# A nanobody against a HicA-family toxin

The target is a HicA-family addiction module toxin from the Parcubacteria group.

Target sequence: MSNDIKHKDLYLKLGNIKRAEEWLKAAETLNLRICGGGKHPYTIRDPKKPDDNGKGSLIAVIQTTLHKTINQKIFKEILKFGIPEEDIWRALDLL

Starting nanobody, numbered sequentially along the chain: QVQLAESGGGLVQAGGSLRLSCAASGRISRPLTMGWFRQAPGKERDFVAGINWSTGNTYYADSVKGRFTITRDNYKNTLYLQMDSLKPEDTAVYYCKGLFILDGDDDVVSVWGQGTLVTVSS

Backbone model:
Amino acid sequence: MSNDIKHKDLYLKLGNIKRAEEWLKAAETLNLRICGGGKHPYTIRDPKKPDDNGKGSLIAVIQTTLHKTINQKIFKEILKFGIPEEDIWRALDLL
Amino acid sequence: QVQLAESGGGLVQAGGSLRLSCAASGRISRPLTMGWFRQAPGKERDFVAGINWSTGNTYYADSVKGRFTITRDNYKNTLYLQMDSLKPEDTAVYYCKGLFILDGDDDVVSVWGQGTLVTVSS
Repeated sequence: MSNDIKHKDLYLKLGNIKRAEEWLKAAETLNLRICGGGKHPYTIRDPKKPDDNGKGSLIAVIQTTLHKTINQKIFKEILKFGIPEEDIWRALDLL
Repeated sequence: QVQLAESGGGLVQAGGSLRLSCAASGRISRPLTMGWFRQAPGKERDFVAGINWSTGNTYYADSVKGRFTITRDNYKNTLYLQMDSLKPEDTAVYYCKGLFILDGDDDVVSVWGQGTLVTVSS
């Protein structure tokens, strides 16, 4: 699983994502649910579980400080949910 | 700064219908997502329905699926909730919520409306 990234050059450059908006726009394009805001961190969630506000629907937390390691974690969580790698790159406008 | 204004609430008999509106105004480049939540007395605020703004994909709580329809007007930045086959259990204050990309700086803000009361009598 962890060695399945095909676009390793793009993966290594994920530190270039600095703003939550970049992930939220991508989540919208991927038809994933976006929750949170205000006092709560933004989250990306399973669109098939709209009533679940706990761990069962959670794909990723979009943390307030975004750097390479955090962005790589978010990417892998979306990938693990089952979104094809190329779709994630296109949703980020990187492919 | 973004403001949400709900309207369309009221008193209706069981089996009846209401249409809620939520108009977004302010420094909006575009919505990302908007939705409806509701809060009955003594209860937590519960998700009702949501929409991804650019794609139009919709999401519904199981309790309203098949009875409620969420729609949007891209030109007016306005969200609608058509509520059919209303039941006393639908009695609540209904809140509009949205996430917006702000005009000028691309920041995202989360905004709640003030709420509109829906009362369904038996």

All structures and binding outcomes here are computational predictions, and none comes from an assay.

## The target's helix and its neighbors

The first candidate is N52->Q, in the binder's CDR2. N52 rests against target E28 and hydrogen-bonds to the backbone of target L32. The predicted effect is much weaker binding than the starting design's. Q52 finds no stable partner and the nanobody shifts, pulling binder L32 off target L24 and K25, and binder F47 off target R33. Glutamine carries the same amide one carbon farther out, which probably misplaces it in these surroundings.

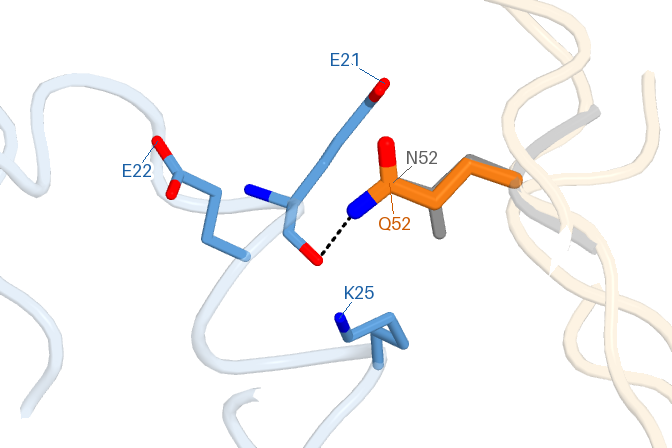
N52->Q near target E21, E22 and K25, with the old binder laid onto the new pose; the old side chain is gray, the new one orange and the target's residues blue. These views use one predicted model apiece and draw its polar contacts as dashes; the text counts only contacts that most of the models share.

V108->L changes a CDR3 valine that sits against target E21, L24 and Y42 and makes a backbone hydrogen bond to Y42. The computed call is strongly unfavorable. The model cannot place this variant reliably, so there are no new contacts to read. Both residues are hydrophobic, which suggests a problem of shape: leucine reaches farther and branches later.

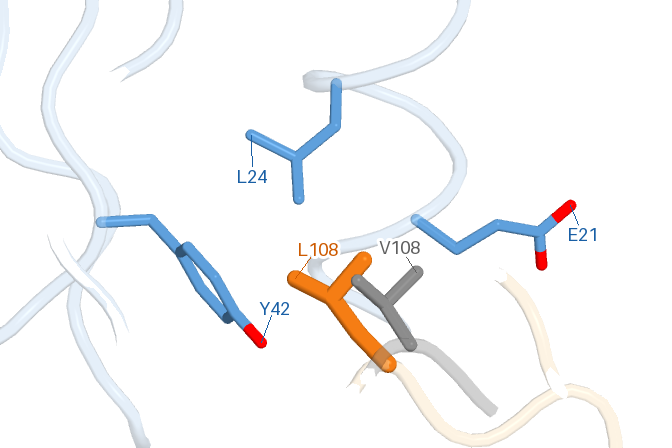
V108->L laid onto the earlier pose, with target E21, L24 and Y42.

Next, R30->Y is paired with N52->Q. Binder R30, in CDR1, forms a salt bridge with target E28, the same glutamate that N52 lies against. Together the substitutions sharply lower predicted affinity, and no dependable binding mode emerges. N52->Q is already damaging alone, so this says little about the tyrosine.

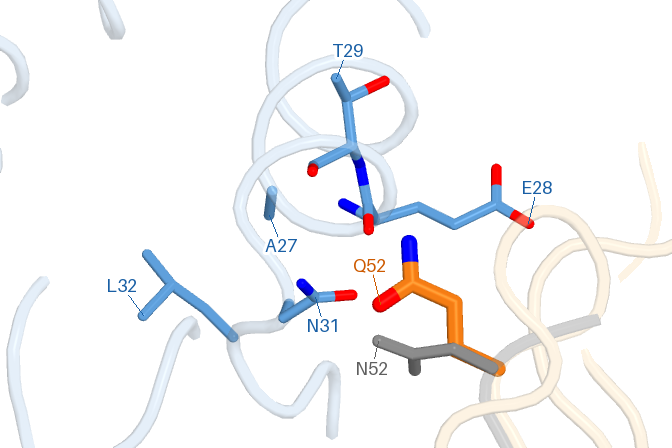
N52->Q laid onto the earlier pose, with target E28, N31 and L32.

Another candidate combines R30->Y with L32->F, replacing both the salt-bridging arginine and the CDR1 leucine that covers target L24 and K25. With these in place, the binder is expected to hold the target far more loosely. Its position is uncertain, and either new ring could be responsible.

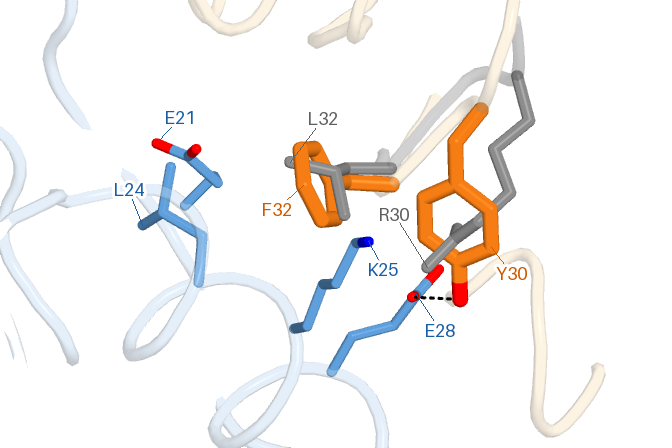
L32->F and R30->Y, with target E21, L24, K25 and E28.

L32->F then comes with T55->N, which alters a CDR2 threonine hydrogen-bonded to target N31. The modelled effect on binding is strongly negative, again without a trustworthy structure. Asparagine can form hydrogen bonds too, but the pair cannot tell us whether it does so here.

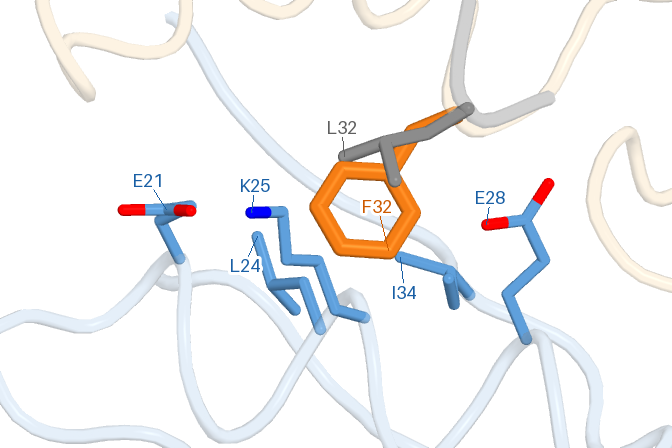
L32->F laid onto the earlier pose, with target L24, K25, E28 and I34.

Now L32->F stands alone, changing only the side chain that lies on target L24 and K25. Predicted binding suffers badly, and the complex fails to settle. This substitution would be enough to account for both preceding results, presumably because a broad, rigid ring fits the helix surface less well than leucine. The starting design remains the running best.

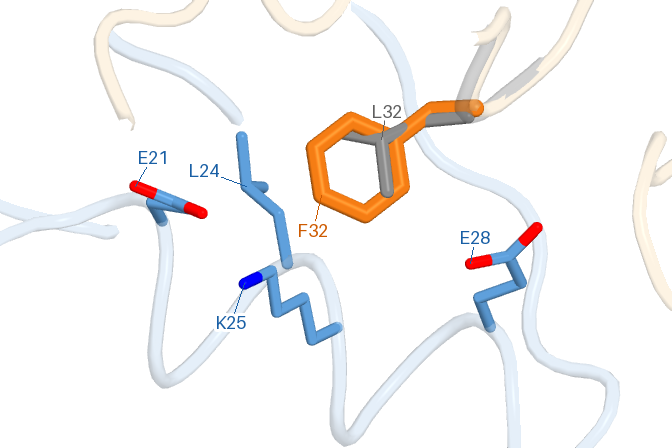
L32->F, with target E21, L24, K25 and E28.

## The target's strands and their flanks

L99->I swaps isomers in CDR3, where the leucine touches target I34 and Y42. The predicted effect is stronger binding, and this candidate becomes the running best. I99 keeps those partners and adds target C35, so branching closer to the backbone seems to suit the strand surface. CDR2 adjusts as well: N52 trades its hydrogen bond to the target L32 backbone for bonds to N31 and the E28 backbone, and binder S54 settles against E28. The gain may therefore be partly indirect.

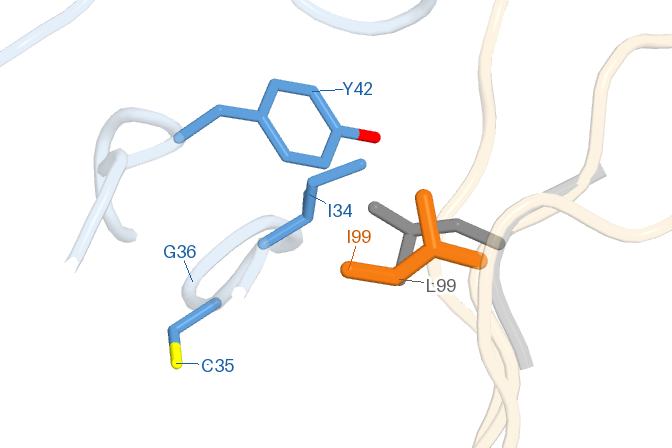
L99->I, with target I34, C35, G36 and Y42.

On that background, R30->Y is tried by itself, replacing the arginine paired with target E28. The prediction comes out unfavorable, and R30 stays. Y30 does hydrogen-bond to E28, but a neutral hydroxyl is probably a poor exchange for a complementary charge. Elsewhere, binder N52 returns to its earlier backbone partner, F47 leaves target R33, and W53 and I101 pick up target E28 and E21 respectively.

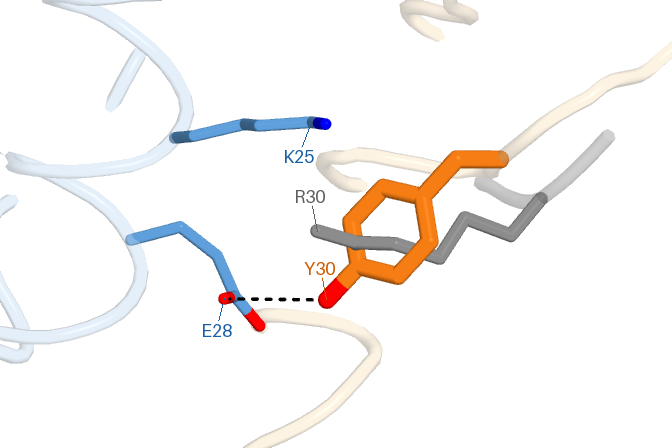
R30->Y, with target K25 and E28.

Y59->T shortens a CDR2 tyrosine that, in the running best, hydrogen-bonds to target N31 and lies across R33, P47 and P50. This cuts predicted affinity steeply and leaves the docking unresolved. Aromatic rings pack well on prolines and arginine side chains, and threonine, despite its hydroxyl, is probably too short to cover them.

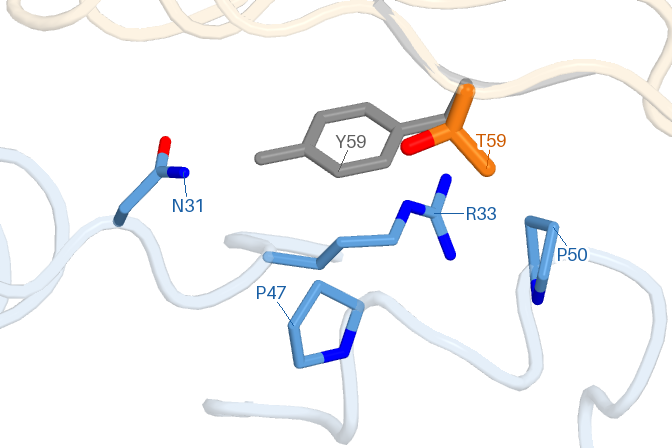
Y59->T laid onto the earlier pose, with target N31, R33, P47 and P50.

## The faces of CDR1 and CDR3

L32->F returns alongside D107->P. Binder L32 still rests on target L24 and K25, while D107, in CDR3, forms a salt bridge with target R19. Carrying both substitutions, the binder is predicted to bind much more loosely than the running best. This time there is a structure to inspect: F32 touches target L24, K25 and E28, and P107 meets E21 with the salt bridge gone. Binder I101 also loses target K25, and binder S110 loses a backbone hydrogen bond to Y42. So the ring can be accommodated, but perhaps at a cost to CDR3, though proline's missing charge and rigid backbone could equally be at fault.

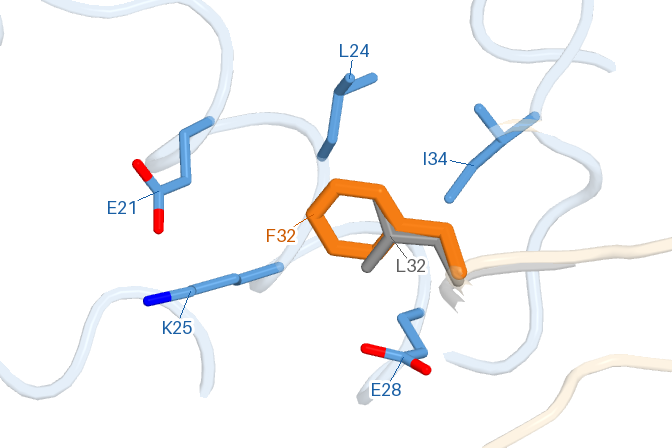
L32->F, with target L24, K25, E28 and I34.

I101->D puts an acid in place of the CDR3 isoleucine lying against target K25. The computed effect is heavily negative, with no clear placement of the nanobody. A lysine might look like an invitation for aspartate, but much of its side chain is hydrocarbon, and that is probably what isoleucine uses. Nearby target E21 may also repel the new charge.

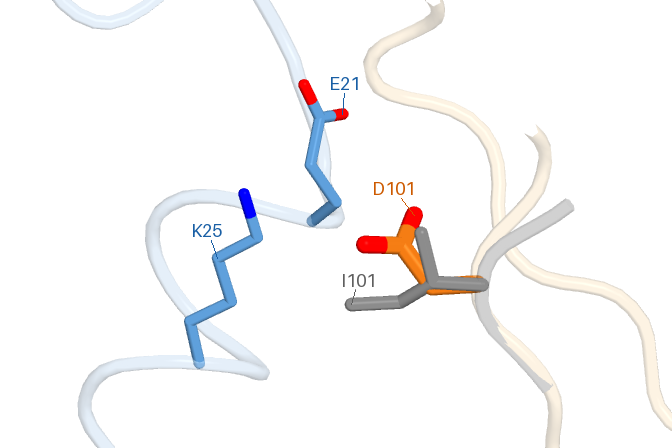
I101->D laid onto the earlier pose, with target E21 and K25.

L32->F and V108->L together enlarge the binder residues that share target L24, with L32 also touching K25, and V108 touching E21 and Y42. Modelled binding deteriorates greatly, and the orientation is again undetermined. Each did poorly alone in the starting design, and combining them with I99 brings no rescue.

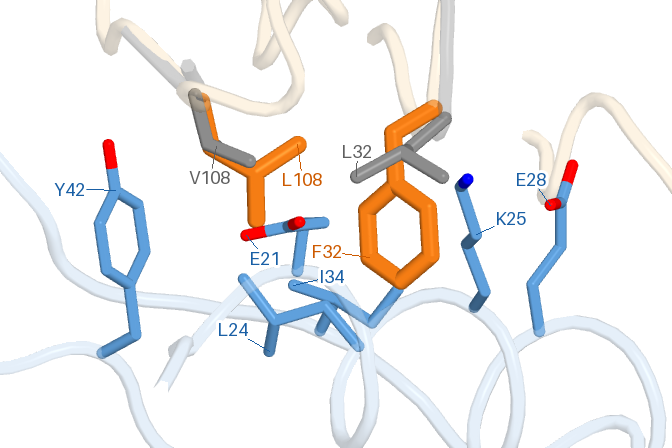
V108->L and L32->F laid onto the earlier pose, with target E21, L24, K25 and Y42.

T33->L changes a CDR1 threonine that only grazes target I34. The computed result is far weaker binding, and no convincing complex forms. So faint a contact does not explain the size of the loss. Leucine may crowd the interface or disturb the binder's own loop.

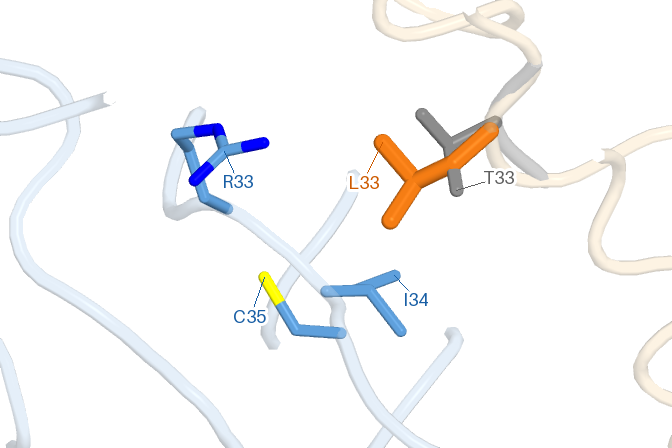
T33->L laid onto the earlier pose, with target R33, I34 and C35.

## CDR2 and the target's loops

N52->F replaces the asparagine that now hydrogen-bonds to target N31 and the E28 backbone. The computed verdict is strongly unfavorable, with no reliable model of the bound state. Phenylalanine cannot supply those bonds, and it likely pushes a bulky ring against polar groups that need partners.

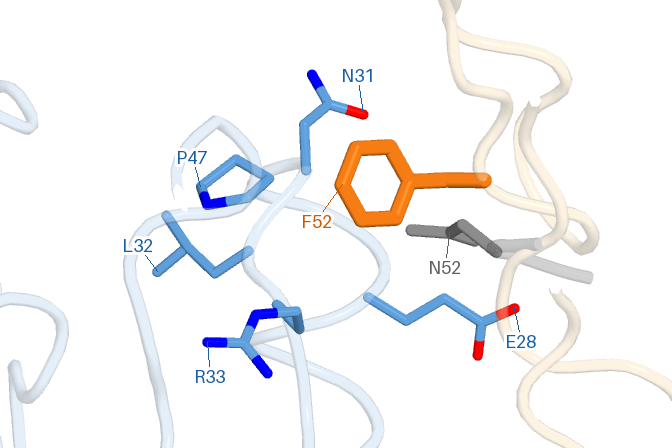
N52->F, with target E28, N31, L32 and R33.

N52->Q is next combined with S54->R. N52 has the partners just described, and S54 lies against target E28, hydrogen-bonding to it through both side chain and backbone. The pair raises predicted affinity and becomes the running best, retaining I99. Q52 bonds to the target L32 backbone and rests on R33, while R54 lies along E28 and bonds to its backbone and to N31. Binder L32 moves from target L24 and K25 toward I34, and framework residues F37 and F47 meet target D52, with F47 leaving R33.

The same glutamine did badly in the starting design, so its value seems to depend on its surroundings. Arginine may help by taking over the asparagine's partners and freeing Q52 to reach elsewhere. Neither substitution is tested alone on the I99 background, however, so the credit belongs to the pair.

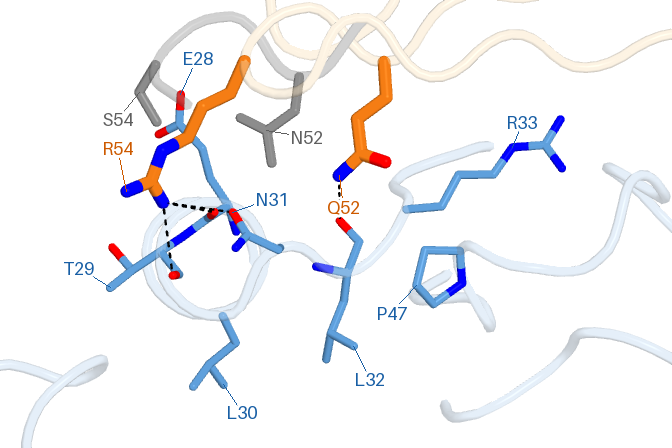
N52->Q and S54->R, with target E28, N31, L32 and R33.

S110->Y enlarges a CDR3 serine that touches target G37 and makes a backbone hydrogen bond to Y42. With this substitution, the binder is expected to grip the target much less tightly than the running best. Y110 spreads over target G36, G37 and G38, but the bond to Y42 disappears and binder F37 loses target D52. The ring probably keeps the backbone from approaching closely, and broader coverage of the glycine loop does not compensate.

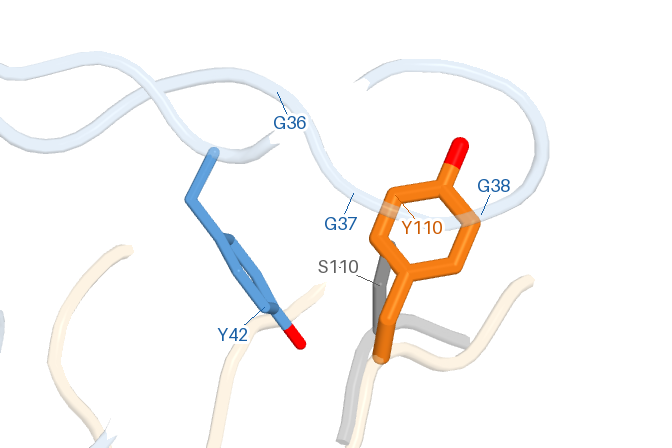
S110->Y, with target G36, G37, G38 and Y42.

R54->F replaces the arginine that lies along target E28 and bonds to its backbone and to N31. The predicted effect is negative, so R54 stays. F54 still rests on E28 but makes no hydrogen bonds. Binder Y59 also loses contact with target K49, although V108 gains a backbone bond to Y42. Bulk alone seems insufficient here, and arginine's polar end probably matters.

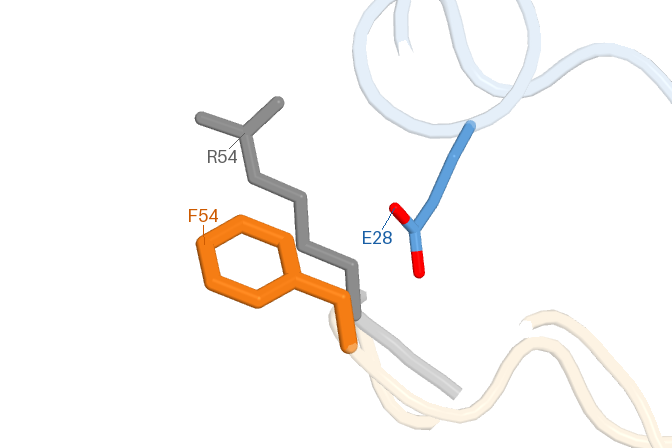
R54->F beside target E28, with the old binder laid onto the new pose.

## The interface as a whole

The best design overall carries L99->I, N52->Q and S54->R. It is predicted to bind far better than the starting nanobody, and its interface is modelled with confidence.

Final sequence: QVQLAESGGGLVQAGGSLRLSCAASGRISRPLTMGWFRQAPGKERDFVAGIQWRTGNTYYADSVKGRFTITRDNYKNTLYLQMDSLKPEDTAVYYCKGIFILDGDDDVVSVWGQGTLVTVSS

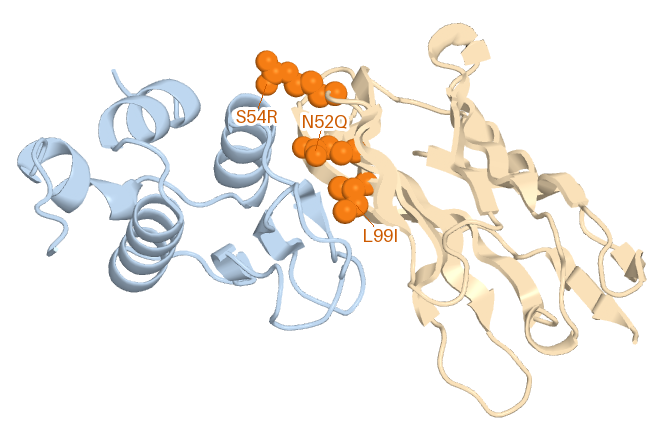
The whole final complex, with the target pale blue, the binder pale orange and the side chains that differ from the start as orange spheres.

Around target E28, N31 and the L32 backbone, the predictions favor polar binder side chains: R30 for the salt bridge, and Q52 together with R54 for hydrogen bonds. Aromatic replacements lose ground at each of these positions. Where a ring is favored is binder Y59, which spans target R33 and the loop from P47 to P50.

Across the helix and strands, the predictions favor aliphatic residues of particular shapes. These are binder I99 on target I34, C35 and Y42, V108 on E21, L24 and Y42, L32 on E28 and I34, and I101 on K25. Binder D107 and D106 pair with target R19 and K25 in the final model, though neither is tested alone.

The predictions argue against added bulk at binder positions 32, 33, 108 and 110, an acid at 101, a short side chain at 59, and Q52 on its own in the starting design. Above all, they favor close fit with hydrogen bonds and salt bridges preserved, over larger side chains that merely touch more of the target.